The target is a DUF5082 domain-containing protein from the bacterium Priestia, and the sequence used here may be one domain of it. The site is a helical surface that brings together residues from near both ends of this sequence. The binder is a nanobody, and residues are numbered sequentially along each chain, not by an antibody convention.

Target sequence: MNEMFVAHLYTQVKQAHEDIQQLTTSKNTLTEVKGELERAKEKVKESELTSATWSGSLAVGFEDIRTAMLDEYDDLLTRQLTDALTTIDAKITALQSDIQGMERAIKMQEDEAKDKV

Starting nanobody: QLQLVESGGGLVQAGGSLRLSCTASGSISVAGWFRQGPGKEREFVAYITWSGITKYYADSVKGRFTISRDNAKNTLYLQMNSLKSEDTAVYYCAAMSLDDDSSSVWGKGTRVTVSS

Structure prediction before any mutation:
């Protein structure tokens, strides 16, 4: 009975470590994507400095498109990516706390087995 | 020192339901339920991690029992459905303190009797 419980705890600790590894990889990827979007947003803002190279009639329509693109970048950066990264961090923290509890339970069960002898 | 108090045991007809509670005097980490039937050794029933992400059940209760927790109330629950006479036992809560490295703690137990 207690041996099945401890064996399952070992398995779940291993699974939790693997889940943290996958979440950390996802966090790193999304952080990189956020940086790429921040740089792309800056290029869209810089197009104001070069709009004189386009025809005057096209410049009005281009400004409307540029404004819409900046709004989409802000939504992605401030809401969607930040919410995703915050969620990933919360899950990693929860899994780390679970690992500590399960490892303590394993150790205490192993110590109790030794004391019975 | 962490203290655990079980409640909710009693007499119930086969096929019936019962909910056990275990209230802790402080924050609890991994926690679970064990039971001891007449003339038997204590056996594992279920456990749950602090986050609730991981739950595990003994095969004999899987699909009938549900473990849950409310960390704001420091309380662990066991919902027991479709009870059988084989479920007759004293049910024990066991938990570890979240806040220190002390050993695991057991409650005094609550008796569940399932009549046919």
């Amino acid at each position: 009975m207690n041996e099945m419980f401890v064996a399952h705890l070992y398995t779940q600790v291993k699974q939790a470590h693997e889940d943290i590894q996958q979440l950390t990889t996802s966090k790193n990827t999304l952080t990189e994507v956020k940086g790429e979007l921040e740089r792309a947003k800056e290029k869209v803002k810089e197009s104001e400095l070069t709009s004189a190279t386009w025809s005057g009639s096209l410049a009005v329509g281009f400004e409307d498109i540029r404004t819409a693109m900046l709004d989409e970048y802000d939504d992605l950066l401030t809401r969607q990516l930040t919410d995703a990264l915050t969620t990933i961090d919360a899950k990693i923290t929860a899994l780390q706390s679970d690992i500590q509890g399960m490892e303590r339970a394993i150790k205490m069960q192993e110590d109790e087995a030794k004391d019975k002898v | 020192q962490l203290q655990l108090v079980e409640s909710g045991g009693g007499l119930v007809q086969a096929g019936g339901s019962l909910r056990l509670s275990c209230t802790a005097s402080g924050s609890i980490s991994v926690a679970g339920w064990f039971r001891q039937g007449p003339g038997k050794e204590r056996e594992f029933v279920a456990y749950i991690t602090w986050s609730g992400i991981t739950k595990y059940y003994a095969d004999s209760v899987k699909g009938r029992f549900t473990i849950s927790r409310d960390n704001a109330k420091n309380t662990l629950y066991l919902q027991m459905n479709s009870l059988k006479s084989e479920d007759t036992a004293v049910y024990y809560c066991a938990a570890m303190s979240l806040d220190d490295d002390s050993s695991s703690v057991w409650g005094k137990g609550t008796r569940v009797t399932v009549s046919s």

All structures and changes in binding described here are computed predictions, not laboratory measurements.

In the starting complex, binder F44, Y47, T54 and Y56 face the target's N-terminal helix, which presents F5, H8, L9 and Q12. Binder T49, W50 and S51 hydrogen-bond to target D98. Farther along, binder M96 rests against target R104, A105 and M108, while binder S97 and D100 form backbone hydrogen bonds to that arginine. Each mutant is compared with the parent sequence, meaning the best design so far.

## Mutant 1: positions 50 and 54

Substituting W to R at position 50 and T to I at position 54 gives a predicted gain. Binder R50 gives up the tryptophan's contacts with target A94 and S97 and only grazes D98. Binder I54 keeps the contact with target Q12 and also reaches M102. Added hydrophobic contact may explain the gain, although neither substitution is tested alone. Both enter the parent sequence.

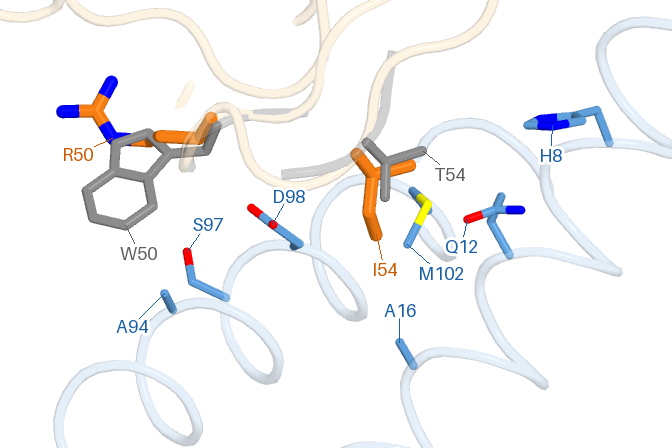
W to R at position 50 and T to I at position 54, with old side chains gray, new ones orange, and target residues, including Q12, D98 and M102, blue. These views use one predicted model apiece and draw its polar contacts as dashes; some don't hold up in repeat predictions, and the text doesn't count them.

## Mutant 2: positions 29 and 56

The combination of S to Y at position 29 and Y to F at position 56 is computed to be unfavorable. Binder Y29 makes fuller contact with target G101 and R104, and binder F56 stays against target H8. However, binder D100 loses its backbone hydrogen bond to target R104. The responsible substitution cannot be identified, and neither is kept.

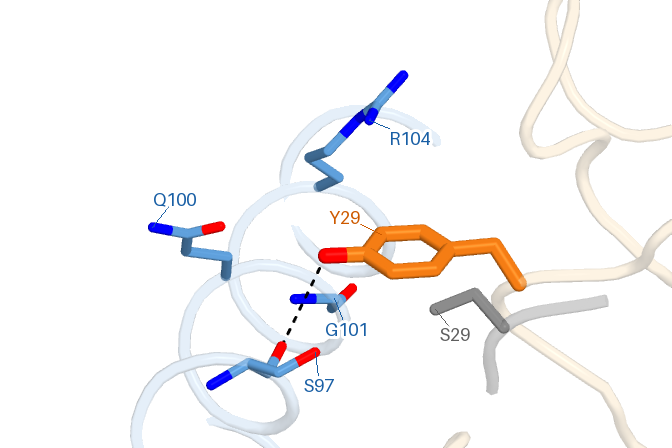
S to Y at position 29, beside target G101 and R104.

## Mutant 3: position 100

Changing D to N at position 100 leaves predicted binding about the same. The substitution removes a negative charge, and the backbone hydrogen bond to target R104 gives way to a marginal contact. This suggests that the interaction is dispensable. The parent sequence retains D100.

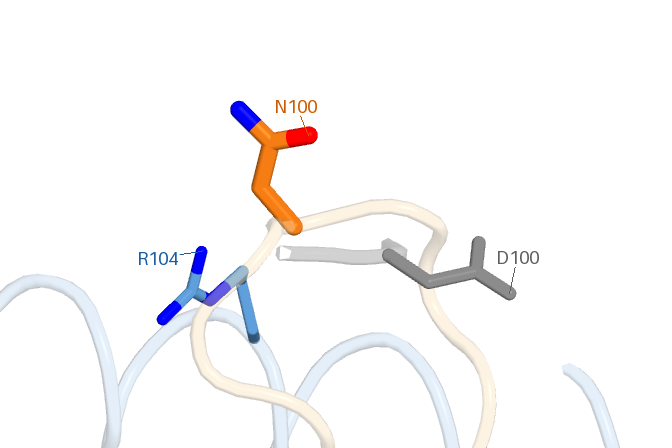
D to N at position 100 near target R104, with the old binder superimposed on the new pose.

## Mutant 4: positions 49 and 103

A large predicted loss follows T to L at position 49 together with S to N at position 103. In the parent sequence, binder T49 hydrogen-bonds to target D98 and touches M102, whereas binder S103 only brushes target M108. The mutant cannot be placed reliably and is discarded. Leucine's lack of a hydroxyl is a plausible cause, but the pair does not isolate it.

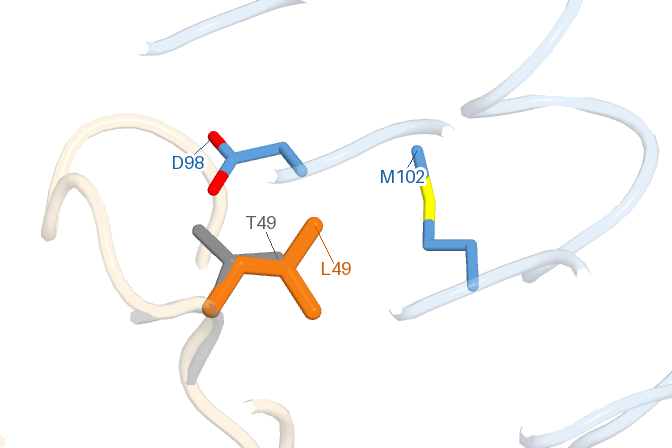
T to L at position 49, with target D98 and M102.

## Mutant 5: positions 53 and 100

Pairing I to F at position 53 with D to Y at position 100 is computed to be neutral. Binder F53 remains against target K91 and trades L95 for A94. Binder Y100 preserves the hydrogen bond to target R104, which uses the backbone and so does not require aspartate. The parent sequence is unchanged.

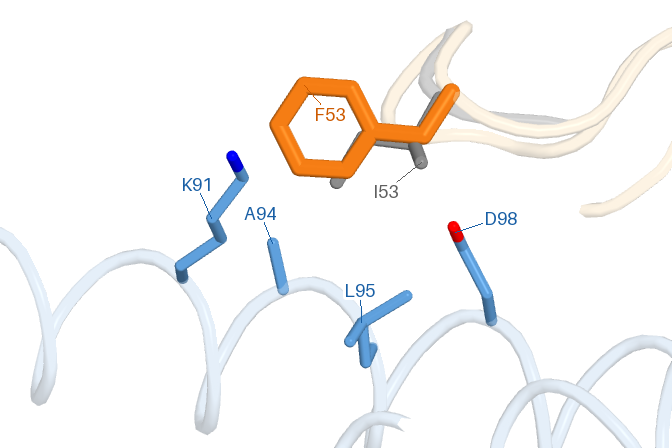
I to F at position 53, among target K91, A94, L95 and D98.

## Mutant 6: position 50

R to Y at position 50 produces a predicted loss. Binder Y50 makes a backbone hydrogen bond to target D98, where the arginine has only a glancing contact, so the contacts do not explain the result. Arginine's positive charge may suit the neighborhood of this acidic residue, and R50 stays.

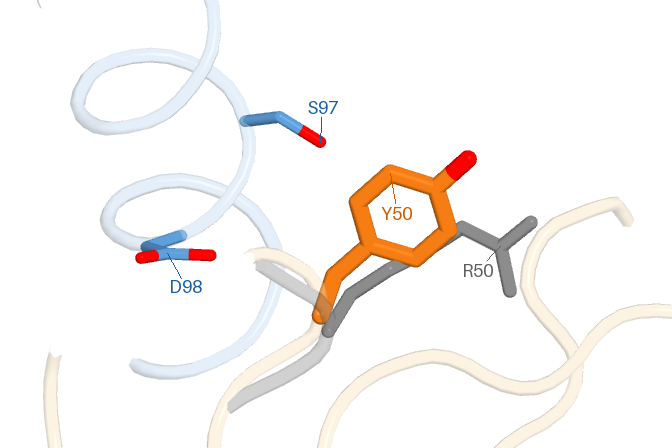
R to Y at position 50, next to target S97 and D98.

## Mutant 7: position 97

With S to G at position 97, predicted binding is essentially unchanged. Glycine maintains the backbone hydrogen bond to target R104, so the serine side chain appears to add little. Nearby, binder D99 replaces D100 as a backbone partner of the same arginine. The substitution is not carried forward.

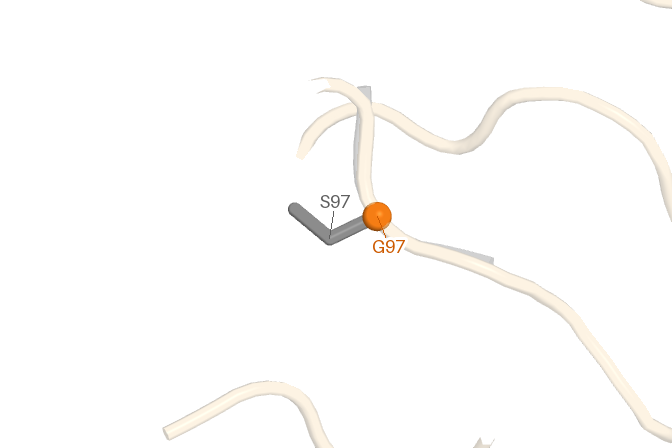
S to G at position 97, with no target residue close enough to be drawn.

## Mutant 8: position 47

The substitution Y to D at position 47 is computed to be neutral. Binder Y47 lies against target F5, H8 and L9 and hydrogen-bonds to H8, whereas the aspartate bonds to target Q12. The nanobody shifts, bringing its V30 and F34 against target F5 in place of its F44. The new contacts may offset those lost, so an unchanged outcome need not mean an unchanged interface. The parent sequence stands.

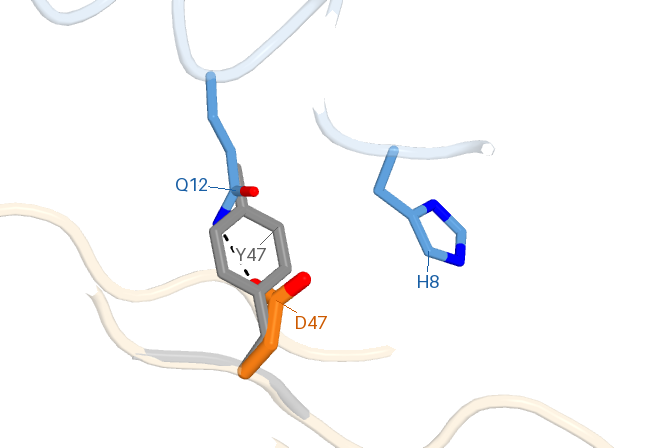
Y to D at position 47 near target H8 and Q12, with the old binder superimposed on the new pose.

## Mutant 9: position 30

Changing V to Q at position 30 is computed to be unfavorable. The valine makes only light contact with target G101 and A105, and the mutant has no dependable pose. A longer, polar side chain may fit poorly where these small residues let the binder approach the helix. V30 is retained.

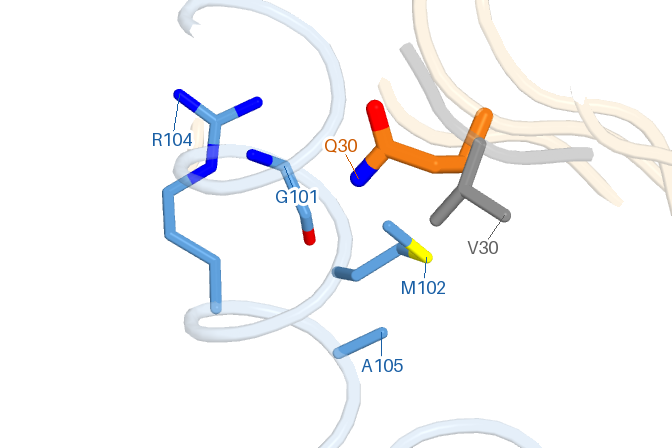
V to Q at position 30, facing target G101, M102, R104 and A105.

## Mutant 10: positions 30 and 51

Together, V to N at position 30 and S to Y at position 51 cause a large predicted loss. In the parent sequence, binder V30 sits near target G101 and A105, and binder S51 bonds to target D98 through both backbone and side chain. The mutant's placement is too uncertain to show what replaces these contacts, and both substitutions are dropped.

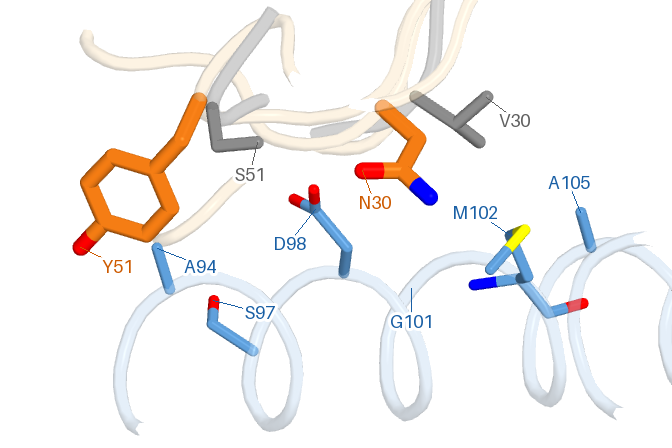
S to Y at position 51 and V to N at position 30, with target D98, G101 and A105.

## Mutant 11: position 51

On its own, S to Y at position 51 also gives a large predicted loss. Again no reliable complex emerges. Tyrosine has a hydroxyl, but carries it at the end of a bulky ring that probably cannot reproduce serine's close bonding to target D98. This substitution could by itself account for the preceding result, and S51 stays.

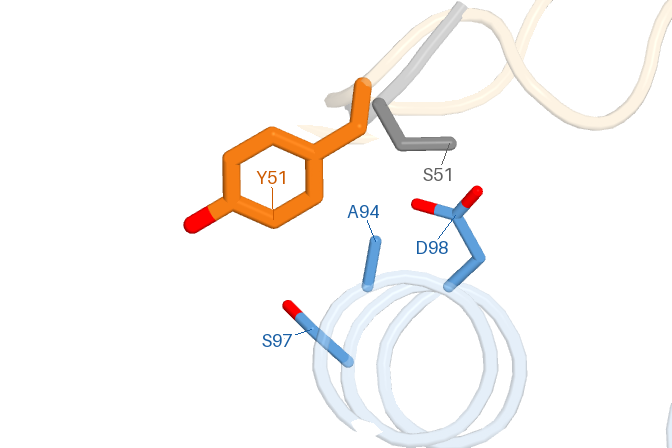
S to Y at position 51, beside target A94, S97 and D98.

## Mutant 12: position 96

A predicted loss accompanies M to S at position 96. Methionine's long, flexible side chain spans target R104, A105 and M108, while serine makes no consistent contact, probably because it is too short. The backbone hydrogen bond from binder D100 to target R104 also disappears. The parent sequence keeps M96.

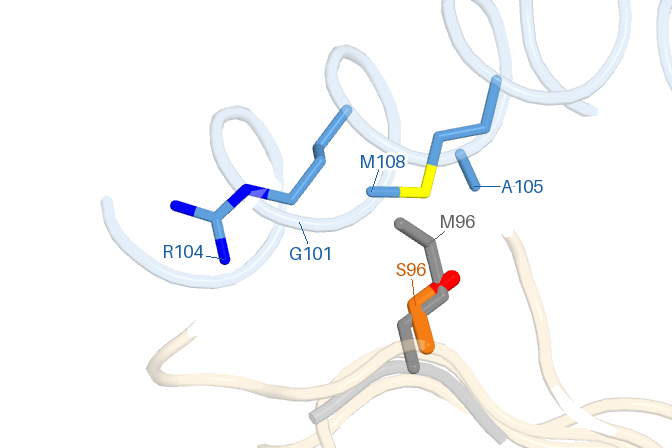
M to S at position 96, with target R104, A105 and M108.

## Mutant 13: positions 47 and 49

Combining Y to S at position 47 with T to Y at position 49 is computed to be strongly unfavorable. One substitution removes the ring that covers target F5, H8 and L9, and the other puts a ring where threonine bonds to target D98. No trustworthy pose results, and the mutant is set aside. As in mutant 4, replacing binder T49 is a suspected but unproven cause.

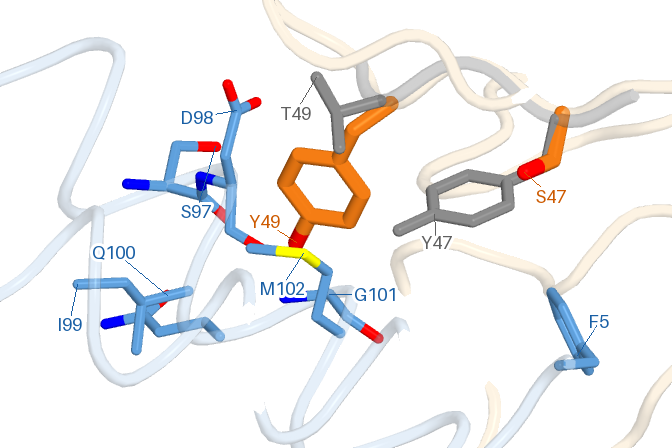
Y to S at position 47 and T to Y at position 49, superimposed on the earlier design's pose near target F5, D98 and M102.

## Mutant 14: position 54

I to H at position 54 brings a large predicted loss. The isoleucine bridges target Q12 and M102, but the histidine mutant cannot be positioned with confidence. A flat, polar ring presumably fits badly in a space that accepts the branched side chains of threonine and isoleucine. I54 remains.

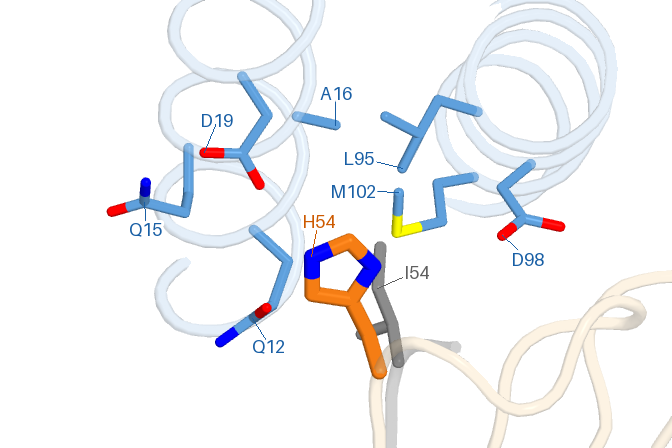
I to H at position 54, among target Q12, A16, L95 and M102.

## Mutant 15: position 47

The substitution Y to F at position 47 is computed to be favorable. Without its hydroxyl, the ring leaves target H8, stays against F5 and L9, and reaches Q12. Binder Y56 takes over hydrogen bonding to target H8, and binder F34 meets target F5. A wholly nonpolar ring seems to suit this hydrophobic patch, and F47 joins the parent sequence.

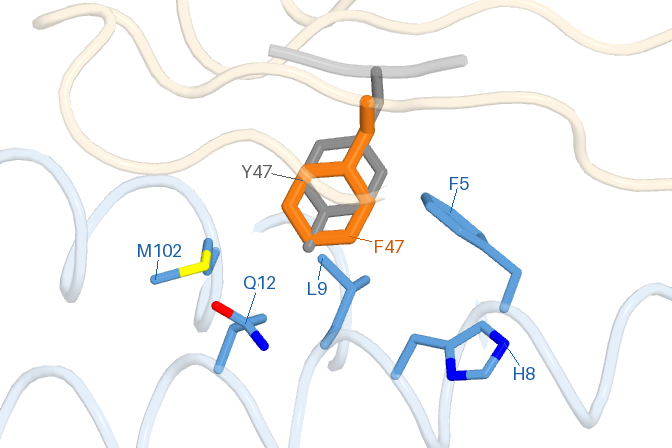
Y to F at position 47, with target F5, H8, L9 and Q12.

## Mutant 16: position 30

Repeated in the new parent sequence, V to Q at position 30 gives a large predicted loss. Glutamine makes closer contact with target G101 than valine does, but binder S97 and D100 lose their backbone hydrogen bonds to target R104, and binder F47 leaves target Q12. The longer side chain may gain its contact by displacing its neighbors. It is not adopted.

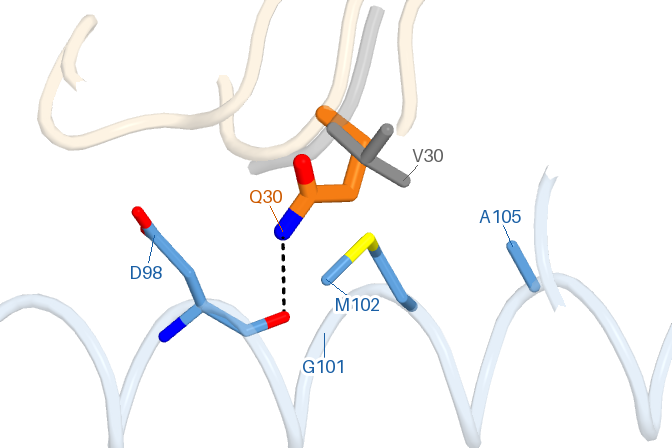
V to Q at position 30, near target D98, G101, M102 and A105.

## Mutant 17: position 56

Changing Y to I at position 56 yields a predicted gain. The tyrosine touches target H8 and Q12 and hydrogen-bonds to H8. Isoleucine forfeits that bond but contacts target F5 and L9 as well as H8 and Q12. Elsewhere, binder V30 settles against target G101 and binder F34 leaves target F5. Broader nonpolar contact appears to outweigh the hydrogen bond, and I56 is carried forward.

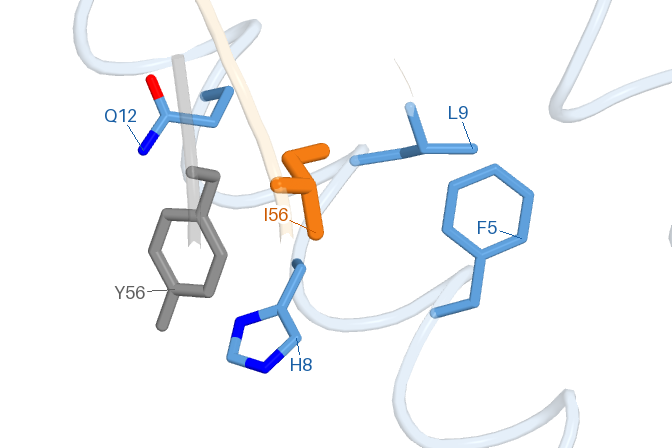
Y to I at position 56, facing target F5, H8, L9 and Q12.

## Mutant 18: positions 56 and 101

I to H at position 56, combined with D to Q at position 101, is computed to be unfavorable. Binder H56 hydrogen-bonds to target H8 and Q12 but loses F5 and L9. Binder Q101 lies against target R104, and a backbone bond that binder R50 now makes to target D98 in the parent sequence is lost. The result fits a nonpolar preference at position 56, although the substitutions are not separated. Neither is kept.

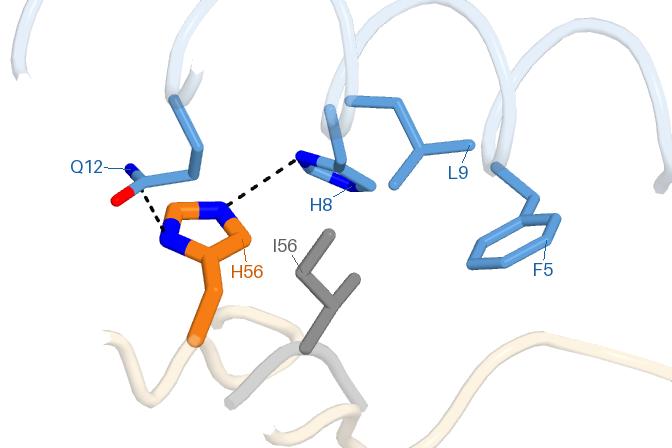
I to H at position 56, with target F5, H8, L9 and Q12.

## Mutant 19: position 47

F to H at position 47 leads to a large predicted loss. In the current parent sequence, the phenylalanine contacts target F5, L9 and M102. Histidine instead touches target H8 and L9 and bonds to the backbone of F5. The nanobody shifts, separating its F44 from target F5 and its I54 from target M102. The polar ring seems a poor replacement in this hydrophobic cluster, and F47 is retained.

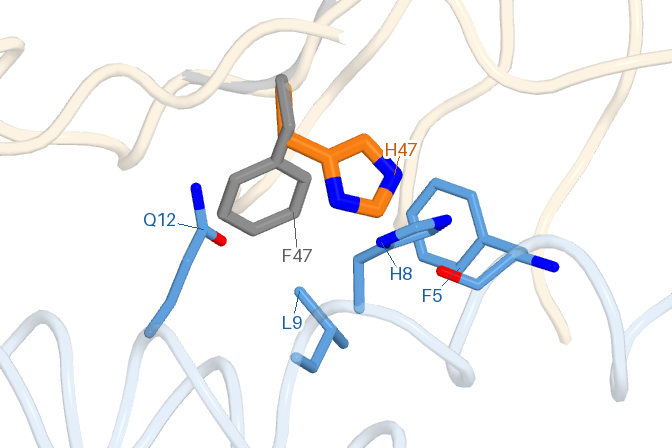
F to H at position 47 near target F5, H8, L9 and Q12, with the old binder superimposed on the new pose.

## The final design

The best design is mutant 17, which shows a large predicted gain over the starting nanobody and has a confidently modelled interface. It carries Y to F at position 47, W to R at position 50, T to I at position 54 and Y to I at position 56.

Final sequence: QLQLVESGGGLVQAGGSLRLSCTASGSISVAGWFRQGPGKEREFVAFITRSGIIKIYADSVKGRFTISRDNAKNTLYLQMNSLKSEDTAVYYCAAMSLDDDSSSVWGKGTRVTVSS

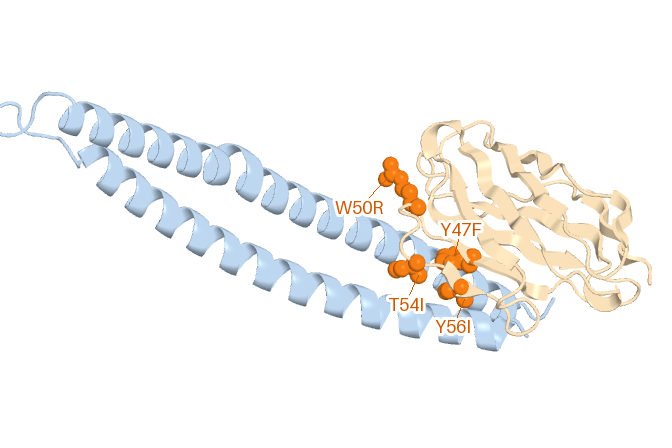
The final complex, with the target pale blue, the binder pale orange, and side chains that differ from the start as orange spheres.

The predictions favor nonpolar side chains over the surface formed by target F5, L9 and M102. Binder F44, F47, I54 and I56 cover this region, and at positions 47 and 56 nonpolar residues do better than tyrosines that hydrogen-bond to target H8. Target D98, in contrast, appears to want small hydroxyl-bearing partners: serine at binder position 51 and, on less direct evidence, threonine at 49. Between them, arginine is preferred to tyrosine at position 50. Around target R104, A105 and M108, the long side chain of binder M96 is favored, while binder positions 97 and 100 bond through the backbone and tolerate the substitutions tried.

The predictions disfavor histidine at binder positions 47 and 54, a bulky ring at 51, a short polar side chain at 96, and glutamine in place of the compact V30. Overall, they favor a binder that covers the hydrophobic patch closely, keeps its hydrogen bonds to target D98, and avoids crowding the helix at target G101.